The target is phenazine biosynthesis protein PhzB2 from Pseudomonas aeruginosa: MLDNAIPQGFEDAVELRRKNRETVVKYMNTKGQDRLRRHELFVEDGCGGLWTTDTGSPIVIRGKDKLAEHAVWSLKCFPDWEWYNIKVFETDDPNHFWVECDGHGKILFPGYPEGYYENHFLHSFELDDGKIKRNREFMNVFQQLRALSIPVPQIKREGIPT

The starting design is an 88-residue minibinder: MSIEEVKEEVLEAIDEYIPLDEEFKELLREAFDEMTKEELENFLDAIENNYDKDERSVRFIIFQYFMFYAPDLMDLAFEIFDKYKKKR

Predicted complex (target, then binder):
Amino acid sequence: MLDNAIPQGFEDAVELRRKNRETVVKYMNTKGQDRLRRHELFVEDGCGGLWTTDTGSPIVIRGKDKLAEHAVWSLKCFPDWEWYNIKVFETDDPNHFWVECDGHGKILFPGYPEGYYENHFLHSFELDDGKIKRNREFMNVFQQLRALSIPVPQIKREGIPT
Amino acid sequence: MSIEEVKEEVLEAIDEYIPLDEEFKELLREAFDEMTKEELENFLDAIENNYDKDERSVRFIIFQYFMFYAPDLMDLAFEIFDKYKKKR
């Protein structure tokens, strides 16, 4: 038996990773009205946003209060949104996780017909002692446009698997 | 351009797609105070250099920026869009 052979830093990292993973799982399993409190999983100056956009520049929500306000509108625009097929991936950094998932639900924007939106996602999470510092969402922007009946360019796919 | 000049350019660009009265412009200016110059320049670029120039595409982009940078103004934004939609 290895007596005190595990360095303190190793044990701290294992416990830190476990704590951070719990927060990531809680984030991904938040649905319905509980989305109004999801900002509580962030540090005070934490941020989140969409890293894949039609312009190539990310759109970032800065601050816990802004995240709370955004959640009100996210619930109105995506009232029955659900993540599914959730897979959480640990990295060598106990403060950094990736998640693969799918999502689906209604999409409601003023001036557009009601749509059905579904997509495939990657989420990055950077954490600090069990709270999210930064969440980055990566997805196919064309899926939102299609769901709202906004024209998208046709991409020719001859010879490429679909 | 200074950051203050970029803010005004963004307001002018939005106004071409979403009718803004002076009260709403003032609220947007306050929201812009929490954005970086780069974020405002990206917003302006997204409106002015949209490859499609389609009103639906540009308005969706503006709405996305409102959701992310000015979420406390979204009730008013929805009211404005709802009135605009009904005029058709």
């Amino acid at each position: 038996m290895l007596d005190n052979a595990i360095p303190q830093g190793f044990e701290d990292a294992v416990e830190l990773r476990r704590k951070n993973r719990e927060t990531v799982v809680k984030y991904m399993n938040t649905k319905g009205q509980d989305r109004l409190r999801r900002h509580e999983l962030f540090v005070e100056d934490g941020c989140g946003g969409l890293w894949t956009t039609d312009t190539g520049s990310p759109i970032v929500i800065r601050g816990k209060d802004k995240l709370a306000e955004h959640a009100v509108w996210s619930l109105k625009c995506f009232p029955d949104w659900e993540w599914y097929n959730i897979k959480v991936f640990e990295t060598d950094d106990p403060n950094h996780f990736w998640v693969e998932c799918d999502g689906h639900g209604k999409i409601l924007f003023p001036g557009y017909p009601e749509g059905y939106y579904e997509n495939h996602f990657l989420h990055s999470f950077e954490l600090d002692d069990g709270k999210i510092k930064r969440n980055r969402e990566f997805m196919n922007v064309f899926q939102q446009l299609r769901a709202l009946s906004i024209p998208v360019p046709q991409i020719k796919r001859e010879g490429i698997p679909t | 351009m200074s950051i203050e000049e970029v803010k005004e350019e963004v307001l002018e660009a939005i106004d071409e797609y979403i009718p803004l009265d002076e009260e709403f412009k003032e609220l947007l200016r306050e929201a812009f105070d929490e954005m970086t110059k780069e974020e405002l320049e990206n917003f302006l670029d997204a409106i002015e250099n949209n490859y499609d120039k389609d009103e639906r595409s540009v308005r969706f982009i503006i709405f996305q920026y409102f959701m992310f940078y000015a979420p406390d103004l979204m009730d008013l934004a929805f009211e404005i869009f709802d009135k605009y939609k009904k005029k058709r």

The site is largely hydrophobic. The binder's fourth helix sets Phe60 against target Phe109, Leu145, Leu148 and Ile150, and Phe68 against target strand residues Leu50, Ile59 and Ile61. Its fifth helix covers target Trp73 and the loop around Pro110. Binder Glu34 and Glu39 add salt bridges to target Lys66 and Arg62, respectively. All structures and binding changes here are computational predictions, not experimental observations. Each mutant is compared with the reference, meaning the best design so far.

The first mutant combines Glu34 to Lys with Arg59 to Gln, and computed binding goes down. Arg59, on helix 4, only grazes target Gly111 and Tyr112, whereas Glu34, on helix 2, pairs with target Lys66. Turning that attraction into repulsion is a plausible cause, but the mutant cannot be placed reliably enough to check.

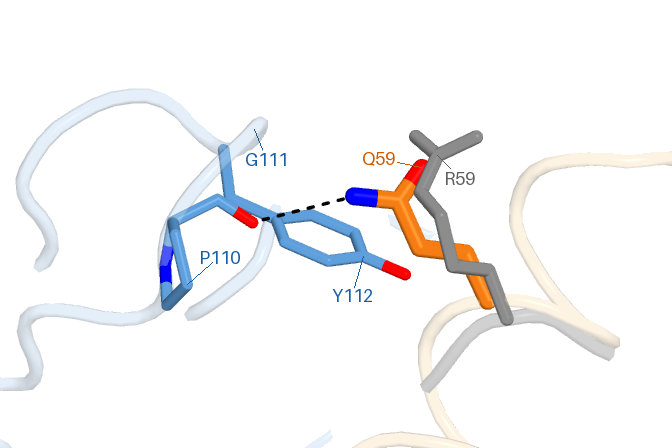
Arg59 to Gln near target Pro110, Gly111 and Tyr112, with the old side chain gray, the new one orange and target residues blue. These views use one predicted model apiece and draw its polar contacts as dashes; the discussion ignores those that don't recur across predictions.

With Arg56 to Lys, Met67 to Phe and Lys85 to Ala, computed binding falls steeply. In the reference, Arg56 makes a backbone hydrogen bond with target Tyr112 and rests on Pro151, Met67 touches target Cys77 and Phe109, and Lys85 lies against target Gly111. The mutant's position is uncertain, and the loss cannot be assigned to any one mutation.

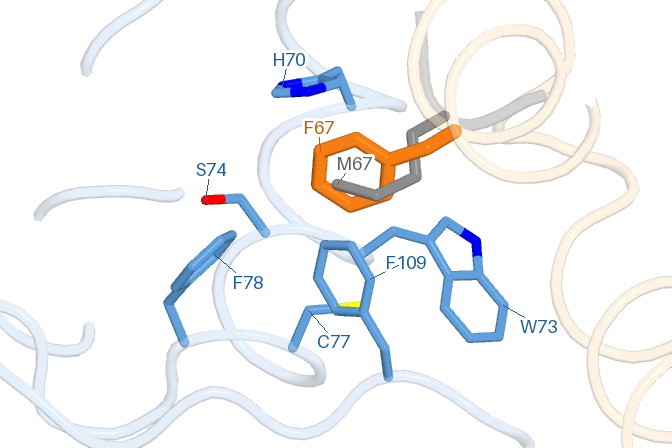
Met67 to Phe among target His70, Trp73, Cys77 and Phe109.

Tyr51 to Pro, Arg59 to Leu and Met74 to Phe together send computed binding far down. Tyr51 reaches from a binder loop to target Pro153, and Met74 leans on target Trp73 from helix 5. Proline removes the aromatic ring and restricts the loop's backbone, which could matter, though no dependable complex emerges to show it.

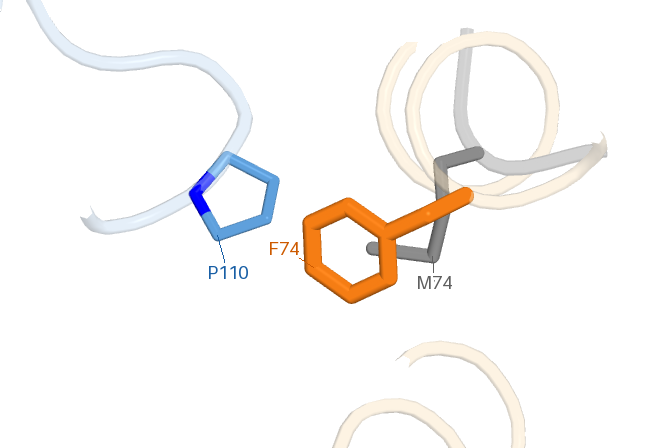
Met74 to Phe near target Pro110, with the old binder superimposed on the new pose.

Glu34 to Lys, Phe68 to His and Asp72 to Glu lower computed binding. Besides reversing the charge facing target Lys66, this set puts a smaller, more polar ring where Phe68 covers target Gly49, Leu50, Ile59 and Ile61. Position 72, which starts near target Glu69, stays acidic. The first two changes look chemically costlier, but the new contacts are unresolved.

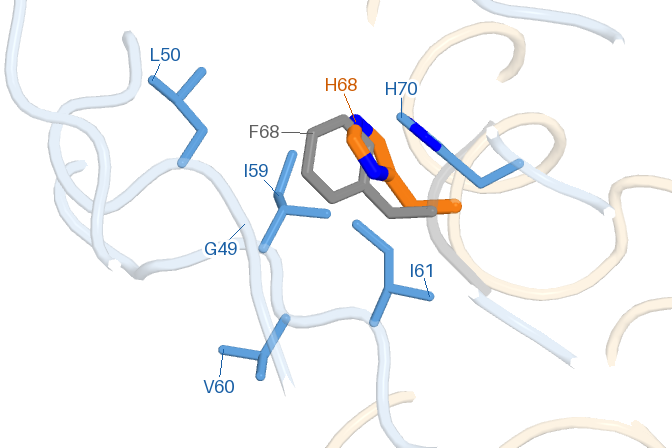
Phe68 to His beside target Leu50, Ile59, Ile61 and His70.

Pairing Glu34 to Thr with Arg59 to Leu brings a large drop in computed binding. Threonine is short and neutral, so it cannot replace the salt bridge to target Lys66. Leucine also removes the charge near target Gly111 and Tyr112. Without a trustworthy structure, either mutation could be responsible.

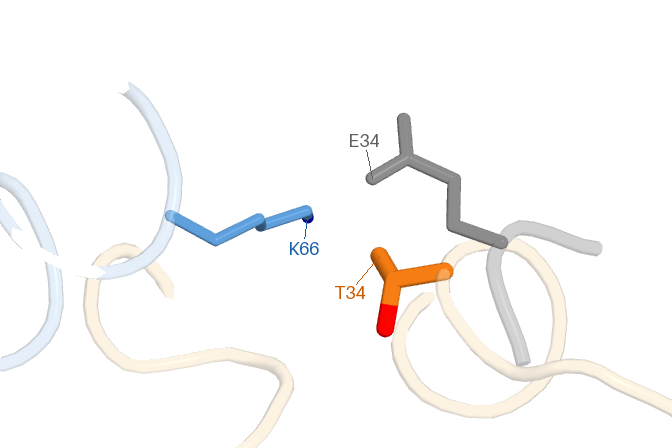
Glu34 to Thr and target Lys66, with the old binder overlaid on the new pose.

Met74 to Phe, now alone, takes computed binding down. The flexible methionine may fit against target Trp73 in a way that a rigid, bulkier ring cannot. That is an inference from the reference, since the mutant has no well-defined placement.

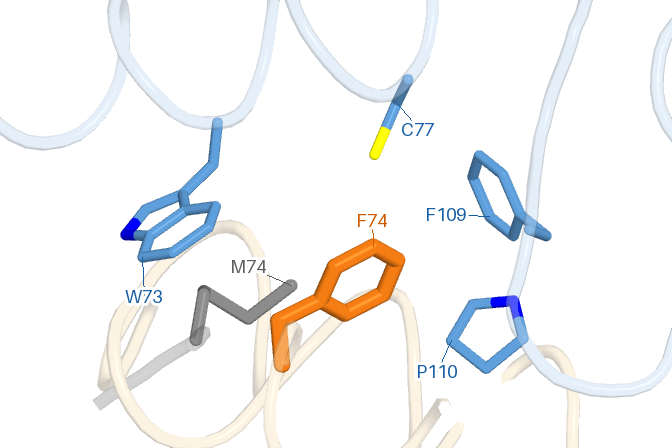
Met74 to Phe with target Trp73, Cys77, Phe109 and Pro110.

Asn42 to Ser also reduces computed binding by itself. Asn42, on helix 3, sits against target Ser57. Serine keeps the polarity but may be too short to reach, although its own contacts cannot be established.

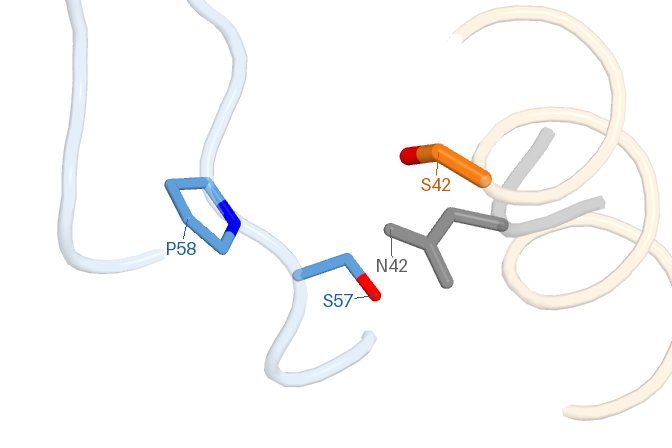
Asn42 to Ser next to target Ser57 and Pro58.

For Arg59 to Leu, Phe63 to Gly and Phe78 to Asp, computed binding goes down sharply. Binder Phe63 normally covers target Phe109 and Pro110, while binder Phe78 meets target Trp73 and Pro110. No convincing bound arrangement remains. Glycine removes a ring and tends to destabilize helices, and aspartate brings charge to a nonpolar patch, so both probably contribute.

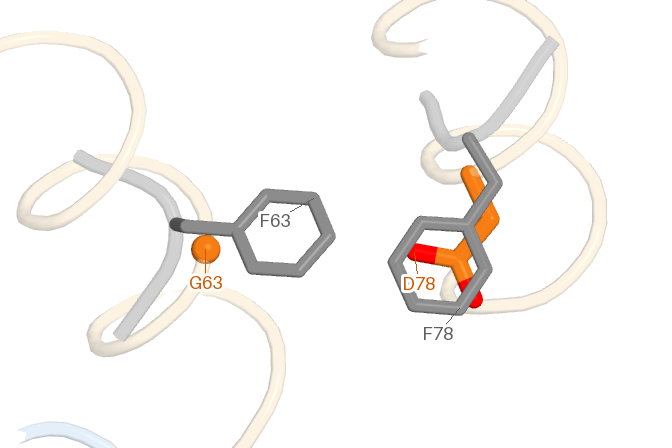
Phe78 to Asp and Phe63 to Gly, with the old binder overlaid on the new pose and no target residue near enough to draw.

The single mutation Pro71 to Lys cuts computed binding heavily. At the start of helix 5, Pro71 nestles against target Lys66, Glu69 and His70 and makes a backbone hydrogen bond to Trp73. A long, charged side chain may suit neither that niche nor the local backbone, though the mutant's geometry is too uncertain to say.

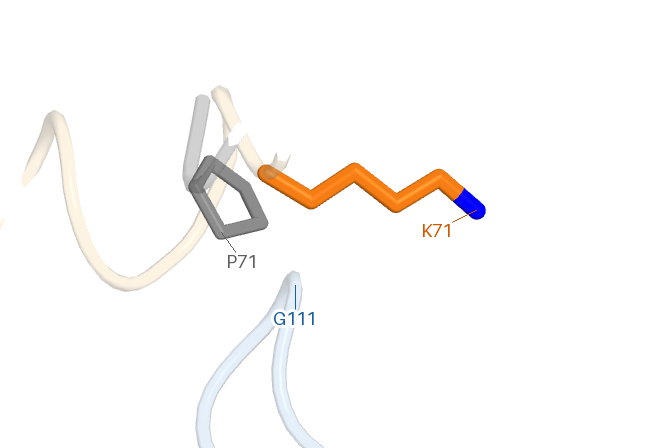
Pro71 to Lys near target Gly111, with the old binder superimposed on the new pose.

Met67 to Phe on its own raises computed binding. Where methionine touches target Cys77 and Phe109, the ring also reaches target His70, Ser74 and Phe78, suggesting that it fills this hollow more completely. Elsewhere, binder Phe63 gains contact with target Tyr112, while binder Gln64 loses its hydrogen bond to target Gln144. The earlier loss involving Phe67 therefore seems to depend on the accompanying mutations. This mutant becomes the reference.

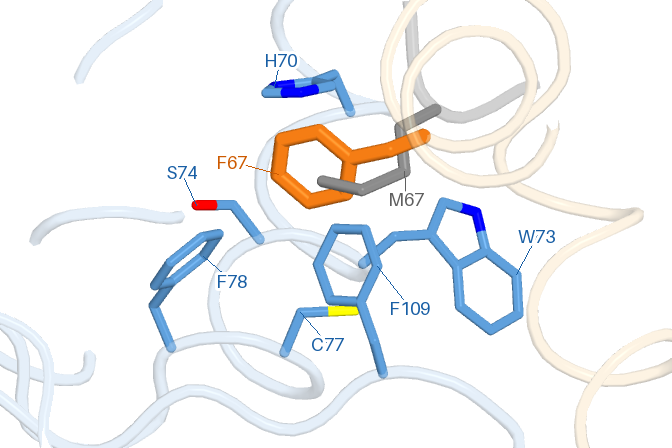
Met67 to Phe surrounded by target His70, Trp73, Ser74, Cys77, Phe78 and Phe109.

Adding Phe60 to Tyr and Phe78 to Leu moves computed binding down. Tyr60 keeps the old ring's contacts and adds a hydrogen bond to target Gln144. Binder Phe78, however, spans target Cys77, Leu108, Phe109 and Pro110 in this reference, and leucine reaches only target Trp73 and Pro110. The reduced loop coverage may outweigh the new bond. Neither mutation is kept.

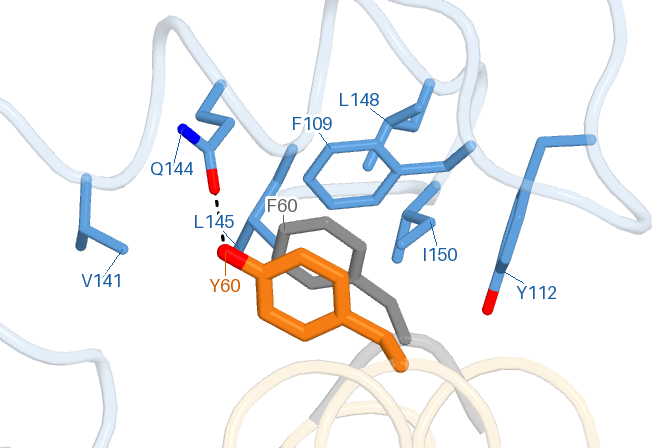
Phe60 to Tyr among target Phe109, Tyr112, Gln144 and Leu145.

With Phe63 to Tyr, Asp72 to Ile and Phe81 to Tyr, computed binding declines. Both rings keep their partners on the target loop from Phe109 to Tyr112, and position 72 still only brushes target Trp73, so the direct contacts do not explain the result. Indirect effects may count: binder Asp75 loses its salt bridge to target Lys76, and binder Phe78 loses touch with target Leu108.

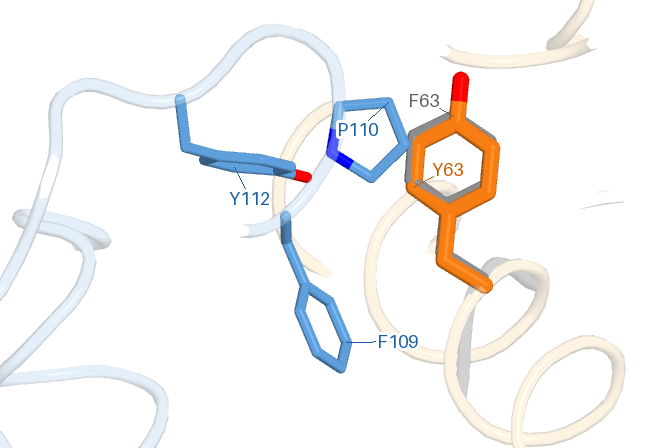
Phe63 to Tyr beside target Phe109, Pro110 and Tyr112.

With Arg56 to Lys, Gln64 to Leu and Tyr69 to Leu, computed binding goes up. Lys56 retains the backbone hydrogen bond with target Tyr112 but gives up arginine's contacts with Ile150 and Pro151. Both leucines lie against target Ile59, as their predecessors do. Since Gln64 has already lost its hydrogen bond, a nonpolar replacement may suit that spot better, though no mutation is isolated here. Binder Phe68 and Phe78 also regain target Gly49 and Trp73, respectively. Binder Asp75 again loses its salt bridge, which thus appears dispensable. All three mutations enter the reference.

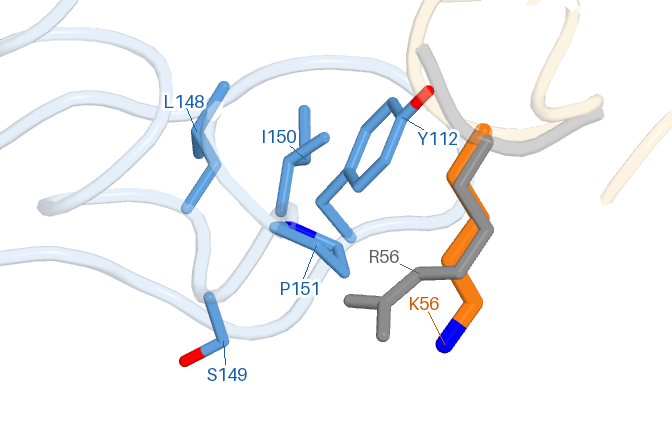
Arg56 to Lys near target Tyr112, Ile150 and Pro151.

Val6 to Ile, Phe60 to Tyr and Phe67 to Met leave computed binding essentially unchanged. Position 6, on helix 1, has no consistent target contact with either side chain. Tyr60 again bonds to target Gln144, while Met67 touches target His70, Trp73 and Phe109 but lacks the ring's contacts with Ser74, Cys77 and Phe78. A gain at 60 may be cancelling a loss at 67. The reference stays.

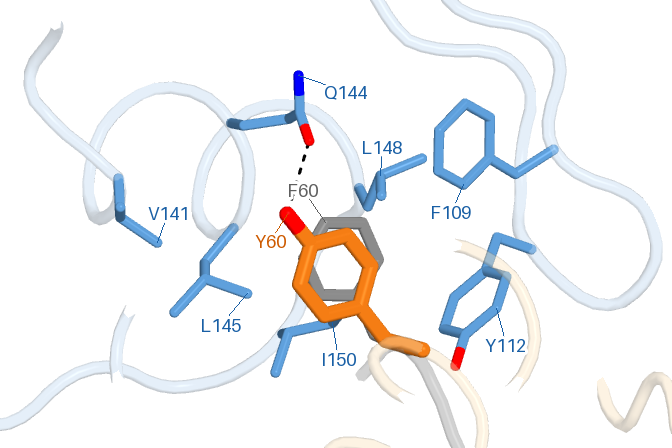
Phe60 to Tyr with target Val141, Gln144, Leu148 and Ile150.

Phe60 to Tyr together with Asp72 to Glu lifts computed binding. Tyr60 preserves its hydrophobic contacts and again adds the hydrogen bond to target Gln144. Asp72 only skims target Trp73, whereas the longer glutamate reaches a salt bridge with target Lys66, despite lying near the like-charged Glu69. Binder Glu34 also gains a backbone hydrogen bond with target Arg62. The added polar interactions plausibly help, but their shares cannot be separated. Both mutations are kept.

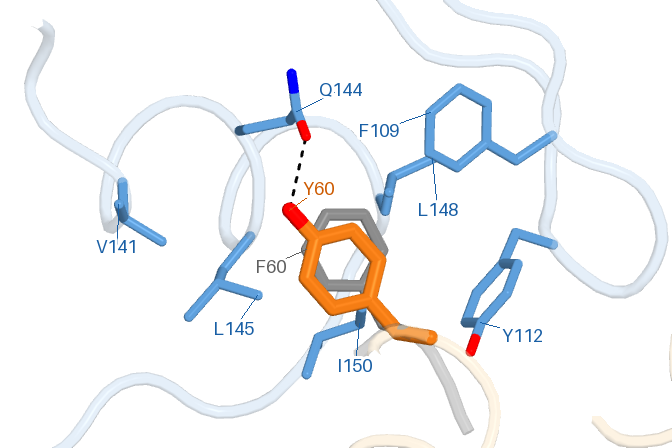
Phe60 to Tyr alongside target Phe109, Gln144, Leu145 and Leu148.

That mutant is the best design overall: MSIEEVKEEVLEAIDEYIPLDEEFKELLREAFDEMTKEELENFLDAIENNYDKDEKSVRYIIFLYFFFLAPELMDLAFEIFDKYKKKR

It carries Arg56 to Lys, Phe60 to Tyr, Gln64 to Leu, Met67 to Phe, Tyr69 to Leu and Asp72 to Glu. Its computed binding is far above the starting design's, and its interface is predicted with moderate confidence.

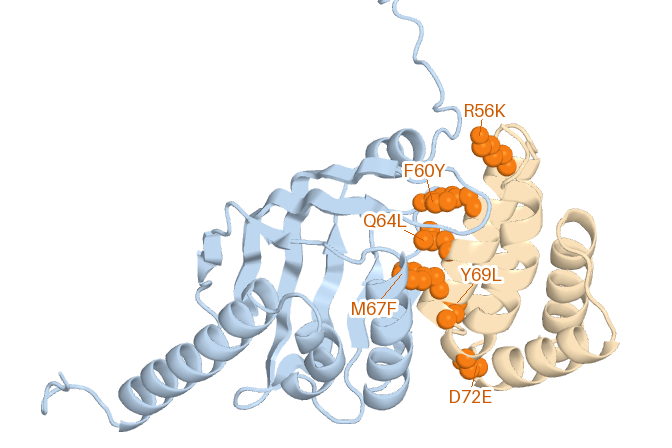
The final complex, with the target pale blue, the binder pale orange and side chains that differ from the start as orange spheres.

For this target, the predictions favor an aromatic core on binder helices 4 and 5. The clearest evidence is for Phe67, in the hollow by target His70, Ser74 and Cys77. The best design also keeps phenylalanines at 63, 78 and 81 around target Pro110, and Phe68 on the target strands, with Leu64 and Leu69 against target Ile59. Tyr60 combines hydrophobic packing with a hydrogen bond to target Gln144. Around that core, the favored pattern has acidic residues at 34, 39 and 72 facing target Lys66 and Arg62, Asn42 at target Ser57, and Lys56 at target Tyr112. Support for the new residues at 56, 60, 64, 69 and 72 comes only from combinations.

Single mutations argue against serine at 42, lysine in place of Pro71 and phenylalanine in place of Met74. Less directly, the predictions disfavor removing the acid at 34, shrinking or adding polarity to the rings at 63, 68 and 78, and replacing Arg59, which makes little contact but is changed only in mutants whose computed binding falls.